# An antibody Fv against glycine cleavage system H protein, one side chain at a time

A lysine in a loop between two strands is the landmark of this site on the target, glycine cleavage system H protein. Around it lie several valines, a phenylalanine and a scattering of acidic side chains.

Target sequence: MNIPDNLRYTKDHEWIKLLEDGLTALVGITDFAQSELGDIVFVETKPVGTKVAAHGTFGTVEAVKTVADLFAPAAGEIVEVNAGLDDAAIVNSDPYNEGWIVKMKLDNPADVEALLSPADYSALIGE

Starting Fv: VH: EVTLKESGPALVKPTQTLTLTCTFSGFSATSSSFYVGWIRQPPGKALEWLANIYRNDAKPYNPSLKNRLTISKDTSKNQVVLTMTNMDPVDTATYYCARLYLMYMVVWGQGTMVTVSS VL: DIQMTQSPSSLSASVGDRVTITCLASEDIHNKLAWYQQKPGKAPKLLIYAAGTLQSGVPSRFSGSGSGTDYTLTISSLQPEDFATYYCQQRYEVPLTFGGGTKVEIK

The two are predicted to dock like this:
Amino acid sequence: MNIPDNLRYTKDHEWIKLLEDGLTALVGITDFAQSELGDIVFVETKPVGTKVAAHGTFGTVEAVKTVADLFAPAAGEIVEVNAGLDDAAIVNSDPYNEGWIVKMKLDNPADVEALLSPADYSALIGE
Amino acid sequence: EVTLKESGPALVKPTQTLTLTCTFSGFSATSSSFYVGWIRQPPGKALEWLANIYRNDAKPYNPSLKNRLTISKDTSKNQVVLTMTNMDPVDTATYYCARLYLMYMVVWGQGTMVTVSS
Amino acid sequence: DIQMTQSPSSLSASVGDRVTITCLASEDIHNKLAWYQQKPGKAPKLLIYAAGTLQSGVPSRFSGSGSGTDYTLTISSLQPEDFATYYCQQRYEVPLTFGGGTKVEIK
């Protein structure tokens, strides 16, 4: 499983990448999560402008066999939804780059540092 | 307004193949959220899910009926077609098509009663 | 496959009564539960999605609750037009499965 070094992770298999402005972050699901879900057919998100608490639901992924909630890694506001998600399969094929789901303006960007490191996440999914 | 209407034969003989057509309006077959399914209900009994079809042509089937079912769509006609082979009297039911969203049935068609008898 | 066990299978109640219908899933369905109302000779109608969220146009006397495997539909003050059969449905995974139904009769 691919677990990039430059991301932070949740127990719910989301990743977060703090951007260079130090205020906004991209959020998506991990390579492990997309492999467990199988073929993704639809991604629903809350609209731009929605404030979401840490571990609050920001959207839903529908795969052919199941539906899974998407949980915010940290509190913030949705400021952009990936227009590329019209082709939901990008979440399967490129979960860490083209397959990002939302961009969030974080209430407290320092909260990202408390999330799982790549090593801790690797241990979580079966080391 | 979203509407769906089922059409097909009211009477089918055992062993024959049933073909049902769902004609829909108020949503596009090319939408990223396009999602139609079929559900049946034997007289006086509970609902049973049959199959779904998505925009990308993914086609999950009820595994208890998988070898008998085929679902397809015709986007130019706003139609979804269900075919069920080797019909038996136990398949007597009202057949519904529905628009789904995140795996629940938001809007149902009126249903079409199919009786399977000699 | 996730089995949905619905109880009671039928009940009779008076106008104004509080009615409770239970739906048990064979495994955790993560609040991915819908409720439908079906009147005789009619197609089912969506009442509730996501365990507790009312569909637009549904009277506020209907409510849903629960989590994990245990879910409940409540009608706070039963009305004559609520005579119907009610079905739960898990929307968590394929195959999509329904409860056996609860027939509500008004006395």

Every structure and outcome here is a computational prediction, and no binding has been measured. Numbering runs sequentially along each chain and follows no antibody scheme. Each variant makes one change to the working design, meaning the best so far, and is compared with it.

## The light chain at target Val67 and the heavy chain at target Asp86

Light-chain R91A cuts back a CDR-L3 arginine that only grazes target Val67. The prediction is that this variant will gain affinity, and it becomes the working design. Alanine is just as marginal a neighbor of Val67, so direct contacts don't explain the gain. Possibly a long, charged side chain with no partner on the target is costly to accommodate here.

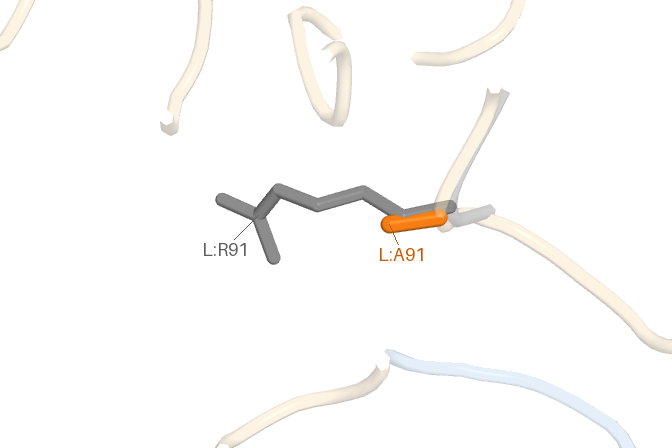
Light-chain R91A is shown with the old side chain gray and the new one orange; target residues, blue in these close-ups, are too distant to appear. Throughout, dashed lines are the polar contacts of just the one model drawn; only those that persist from model to model count as bonds in the text.

Heavy-chain R55V puts valine in place of a CDR-H2 arginine that forms a salt bridge with Asp86, on a target helix. The variant is predicted to bind about as well and is not kept. Valine finds no lasting contact, while heavy-chain Ser32 settles against Asp86. That may compensate, or the salt bridge may simply be worth little.

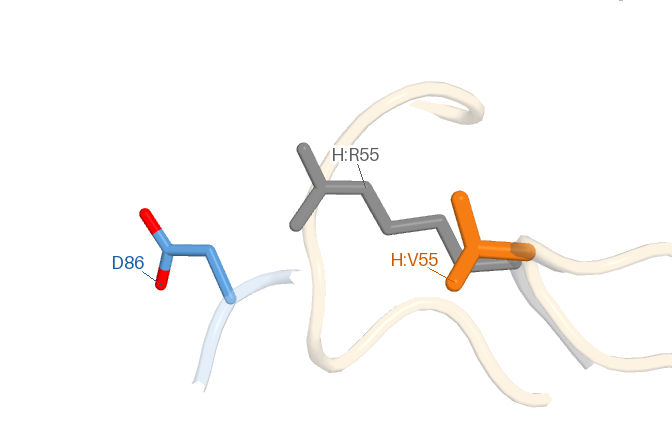
Heavy-chain R55V is shown with target Asp86.

Light-chain K32V replaces a CDR-L1 lysine that lies against target Val67 and pairs with target Asp69. In the model, this change strongly disfavors binding, so the lysine stays. No reliable bound arrangement emerges, leaving no new contacts to inspect. Lysine probably suits the spot because its hydrocarbon stem can cover Val67 while its amine reaches the acid. Valine has neither the length nor the charge.

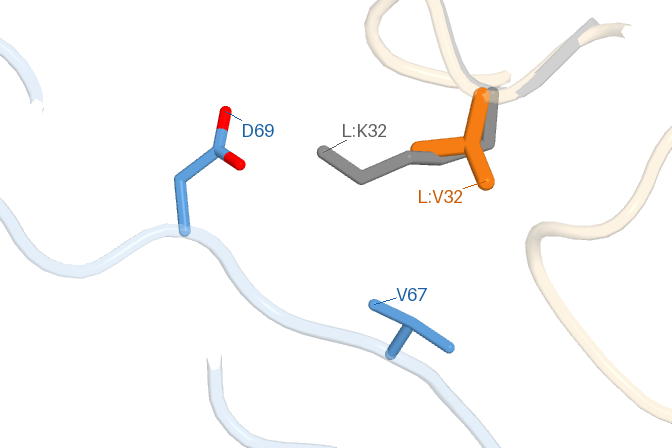
Light-chain K32V is shown with target Val67 and Asp69.

## Around target Glu62

Heavy-chain M103K changes a CDR-H3 methionine resting against target Glu62, Thr66 and Val67. If it is engineered into the Fv, the target is expected to find it a much tighter partner, and the change is carried forward. Lysine preserves that packing and adds a salt bridge to Glu62, plus hydrogen bonds to the backbone of target Ala63 and Val64. Both side chains are long and unbranched, so the likely advantage lies at the tip, where an ammonium group can satisfy a carboxylate and backbone carbonyls together.

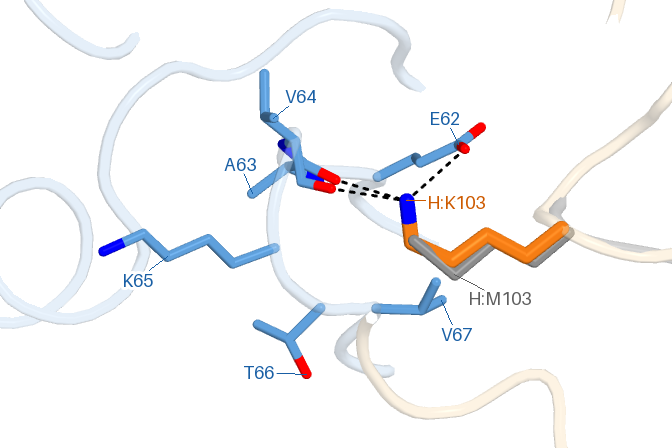
Heavy-chain M103K is shown with the target stretch from Glu62 to Val67.

Heavy-chain Y35S removes a CDR-H1 ring that touches target Glu62 and hydrogen bonds to it. This variant is predicted to gain affinity and becomes the working design. Serine makes no persistent target contact, and heavy-chain Ser32 loses a contact with target Asp86 that appears with M103K. Those losses don't explain an improvement. One possibility is that, with heavy-chain Lys103 already engaging Glu62, the tyrosine costs more in crowding than its hydrogen bond returns.

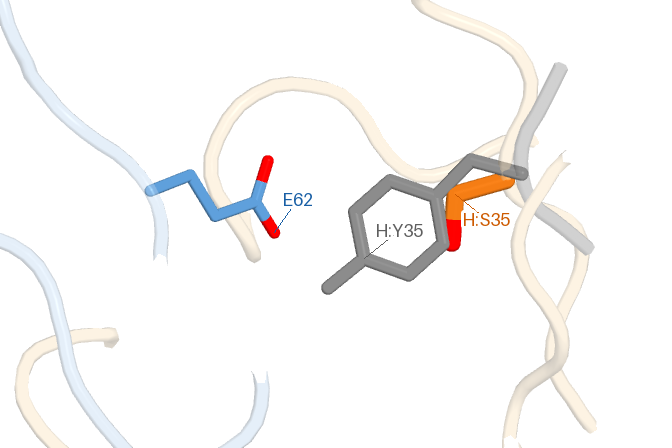
Heavy-chain Y35S is shown with target Glu62.

## CDR-L2 and the patch around target Phe42

Light-chain T53S trims a methyl group from a CDR-L2 threonine with no stable target contact. The modelled variant binds about as well, and threonine stays. Serine doesn't engage the target either, which is presumably why the swap goes unnoticed.

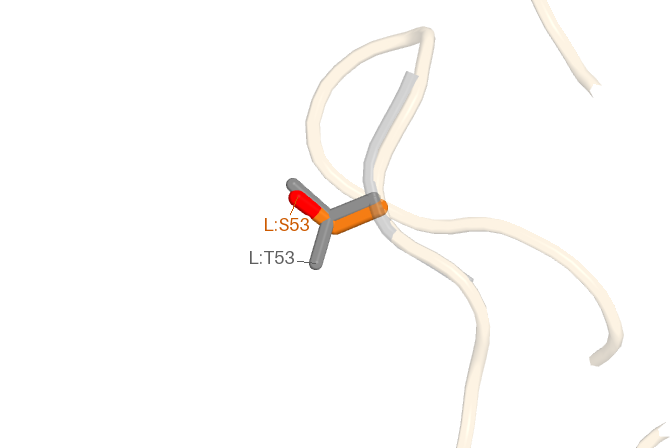
Light-chain T53S is shown with no target residue near enough to draw.

Heavy-chain Y101H alters a CDR-H3 tyrosine that, in the working design, leans on target Phe42 and Glu44 and hydrogen bonds to the latter. Its computed influence on binding is neutral, so it is not adopted. Histidine retains the Phe42 contact and the hydrogen bond but gives up the packing against Glu44, while heavy-chain Ser32 meets target Asp86. The smaller ring seems to do enough of the same job.

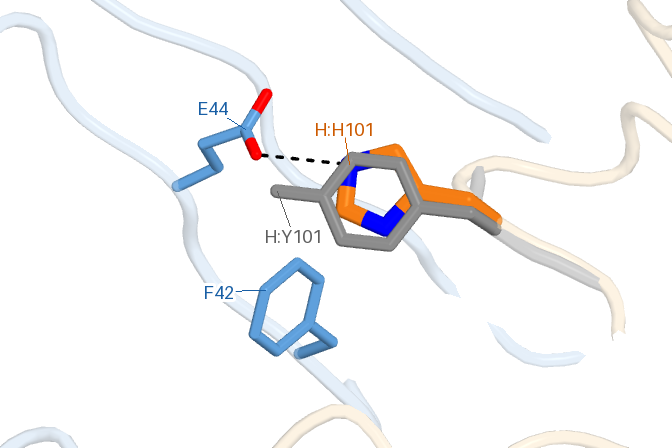
Heavy-chain Y101H is shown with target Phe42 and Glu44.

Heavy-chain S33Y enlarges a CDR-H1 serine that sits against target Phe42. With this change, the target is predicted to find the Fv an essentially unchanged partner, and serine stays. Tyrosine touches Phe42 and also reaches target Glu62, forming a hydrogen bond. Meanwhile heavy-chain Leu102 trades its Phe42 contact for one with Glu62, so the ring may be redistributing contacts without adding much overall.

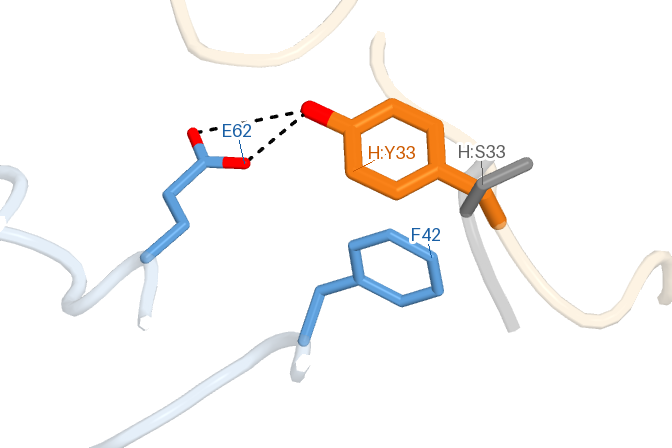
Heavy-chain S33Y is shown with target Phe42 and Glu62.

## CDR-H2 and CDR-H3

Heavy-chain R55K shortens the arginine that rests on target Asp86, pairs with its charge and hydrogen bonds to its backbone. The variant is expected to keep the affinity of the working design and is set aside. Lysine maintains both polar interactions, and heavy-chain Ser32 takes up the packing. Since valine also ties here, preserving the charge is probably not what decides the result.

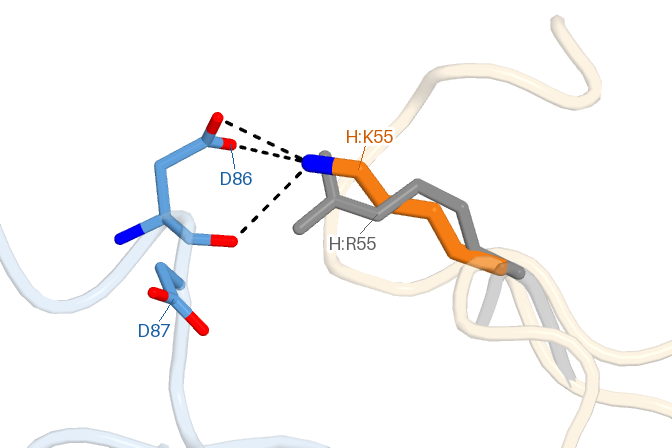
Heavy-chain R55K is shown with target Asp86 and Asp87.

Heavy-chain A58I adds bulk to a CDR-H2 alanine that just brushes target Val41 and Val64. The variant is predicted to bind about as well, so alanine remains. Isoleucine does make a proper contact with Val64. The hydrophobic pairing is sensible, but perhaps buries too little surface to matter.

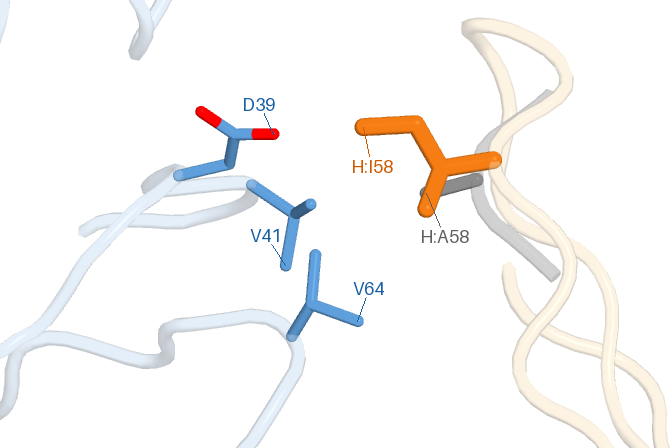
Heavy-chain A58I is shown with target Asp39, Val41 and Val64.

Heavy-chain L102D swaps in aspartate for a CDR-H3 leucine lying across target Phe42 and Thr60. This change is computed to disfavor binding and is dropped. Aspartate hydrogen bonds to Thr60, and heavy-chain Ser32 picks up a Phe42 contact, but the new carboxylate sits near target Glu44 and Glu62. Charge repulsion and the lost leucine packing likely outweigh the hydrogen bond.

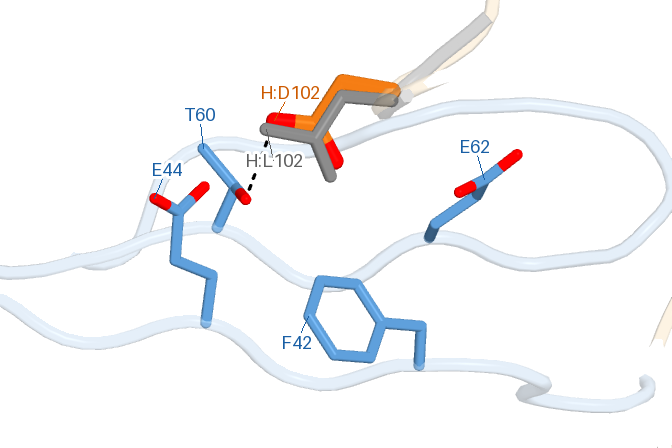
Heavy-chain L102D is shown with target Phe42, Glu44, Thr60 and Glu62.

Heavy-chain Y101F takes the hydroxyl off the tyrosine that contacts target Phe42 and hydrogen bonds to target Glu44. If it is built in, the Fv is expected to be an equally tight partner, and tyrosine is retained. Phenylalanine packs against both residues without the hydrogen bond, and heavy-chain Leu102 now touches Glu44 too. Taken with the histidine variant, this suggests that a ring against Phe42 is sufficient and the hydrogen bond optional.

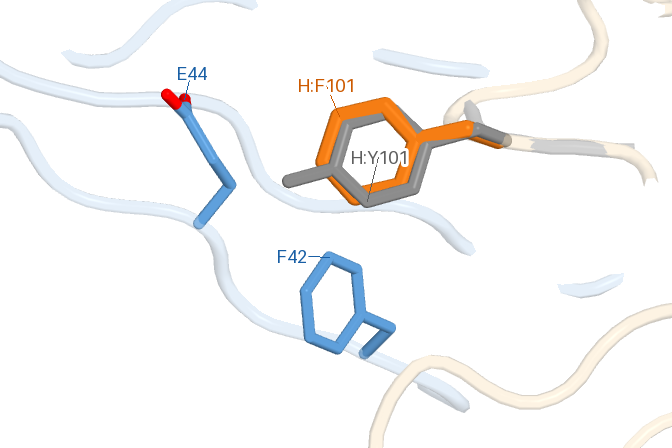
Heavy-chain Y101F is shown with target Phe42 and Glu44.

Heavy-chain R55G removes the whole side chain that engages target Asp86. The prediction is that affinity will hold, and the working design is left as it is. Glycine has no consistent target contact, and heavy-chain Ser32 again lies against Asp86. A salt bridge can be worth little when its partners are nearly as well served by water, which may be the case here.

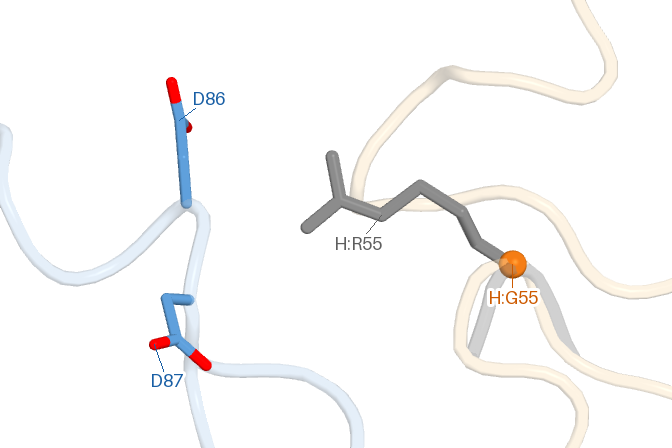
Heavy-chain R55G is shown with target Asp86 and Asp87.

Heavy-chain R55H exchanges that same partner of target Asp86 for a shorter, mostly neutral ring. The modelled variant binds about as well and is not kept. Histidine only skims target Val41 and Asp86, with heavy-chain Ser32 once more contacting the aspartate. Valine, lysine, glycine and histidine all match arginine, so the position appears indifferent to both size and positive charge.

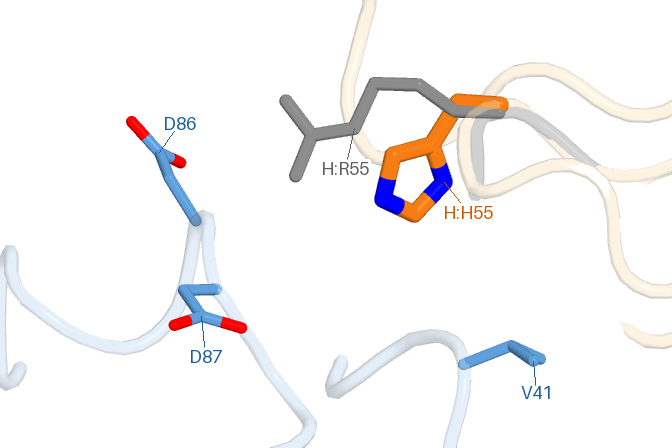
Heavy-chain R55H is shown with target Val41, Asp86 and Asp87.

## CDR-L3 along the target's Lys65 loop

Light-chain Y92N changes a residue whose backbone hydrogen bonds to target Thr66 and to the backbone of target Val67. Its predicted effect on binding is neutral, and tyrosine stays. Asparagine makes the same bonds, probably because main-chain interactions can survive a new side chain as long as the loop holds its shape.

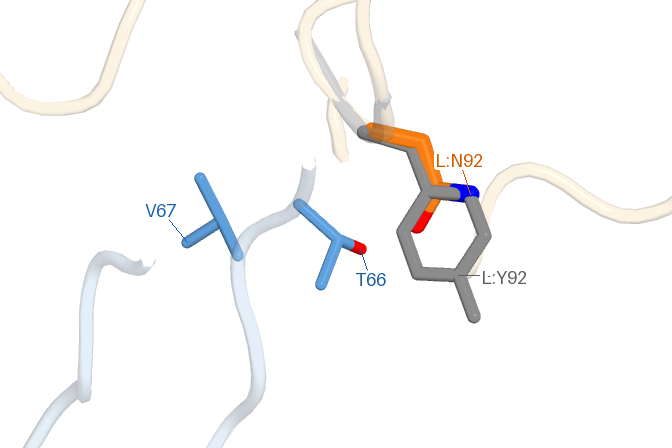
Light-chain Y92N is shown with target Thr66 and Val67.

Light-chain V94T replaces a valine that rests against target Lys65 and shares a main-chain hydrogen bond with it. With threonine installed, the target is expected to find the Fv neither tighter nor looser, so valine remains. The hydrogen bond persists while the packing is lost, suggesting that the side-chain contact contributes little.

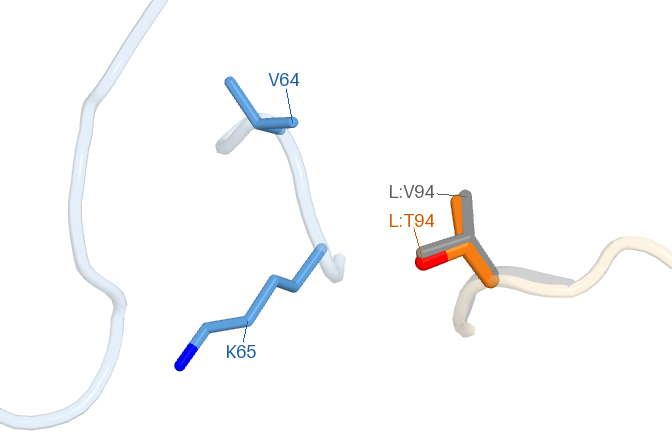
Light-chain V94T is shown with target Val64 and Lys65.

Light-chain A91G strips the methyl from the alanine introduced earlier, which is at the edge of contact with target Val67. The variant is predicted to keep the same affinity and is not adopted. Glycine is similarly peripheral to Val67. This suggests that the earlier gain comes from losing arginine and owes little to alanine itself.

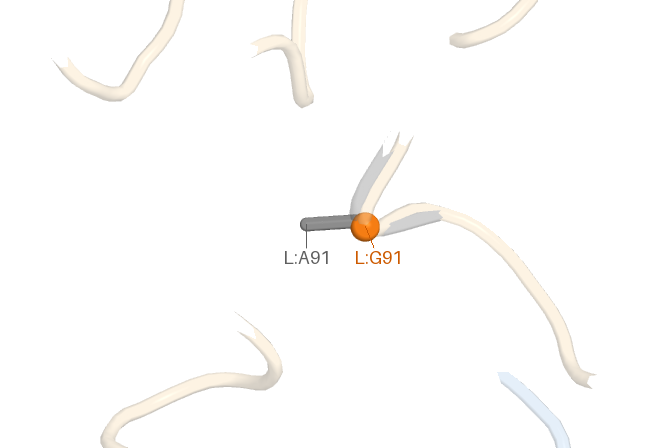
Light-chain A91G is shown with no target residue within drawing range.

## The interface as a whole

The best design overall combines light-chain R91A with heavy-chain M103K and Y35S. It is predicted to bind far better than the start, and its interface is modelled with confidence.

Final Fv: VH: EVTLKESGPALVKPTQTLTLTCTFSGFSATSSSFSVGWIRQPPGKALEWLANIYRNDAKPYNPSLKNRLTISKDTSKNQVVLTMTNMDPVDTATYYCARLYLKYMVVWGQGTMVTVSS VL: DIQMTQSPSSLSASVGDRVTITCLASEDIHNKLAWYQQKPGKAPKLLIYAAGTLQSGVPSRFSGSGSGTDYTLTISSLQPEDFATYYCQQAYEVPLTFGGGTKVEIK

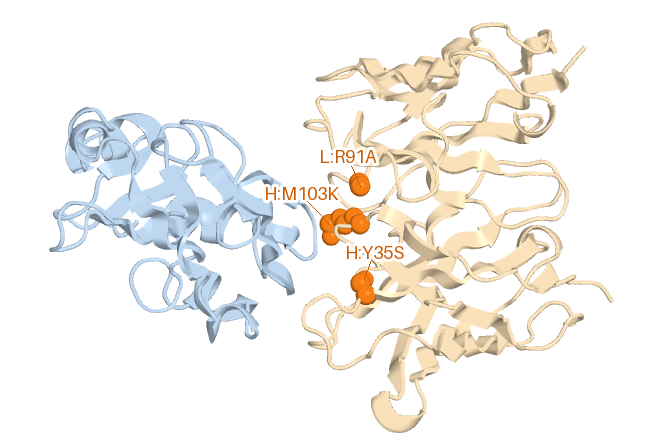
The final complex is shown with the target pale blue, the Fv pale orange and the side chains that differ from the start as orange spheres.

The predictions favor two well-placed lysines, each combining packing with a salt bridge. Heavy-chain Lys103 engages target Glu62 and the adjoining backbone, and light-chain Lys32 spans target Val67 and Asp69. Placement matters more than charge alone, since heavy-chain position 55 accepts every replacement tried despite facing an acid.

Over target Phe42, the models favor a nonpolar side chain such as heavy-chain Leu102, with tyrosine, phenylalanine or histidine serving equally at heavy-chain 101. Light-chain positions 92 and 94 hold the target's Lys65 to Val67 stretch through their backbones, leaving some freedom in side chain. Heavy-chain Tyr54 and Pro60 and light-chain Glu93 also contact the target, but their preferences are untested.

Small residues are favored at light-chain 91 and, at least with heavy-chain Lys103 present, at heavy-chain 35. The predictions argue against arginine at light-chain 91, a short nonpolar replacement for light-chain Lys32, and an acid at heavy-chain 102, where it faces the target's glutamates.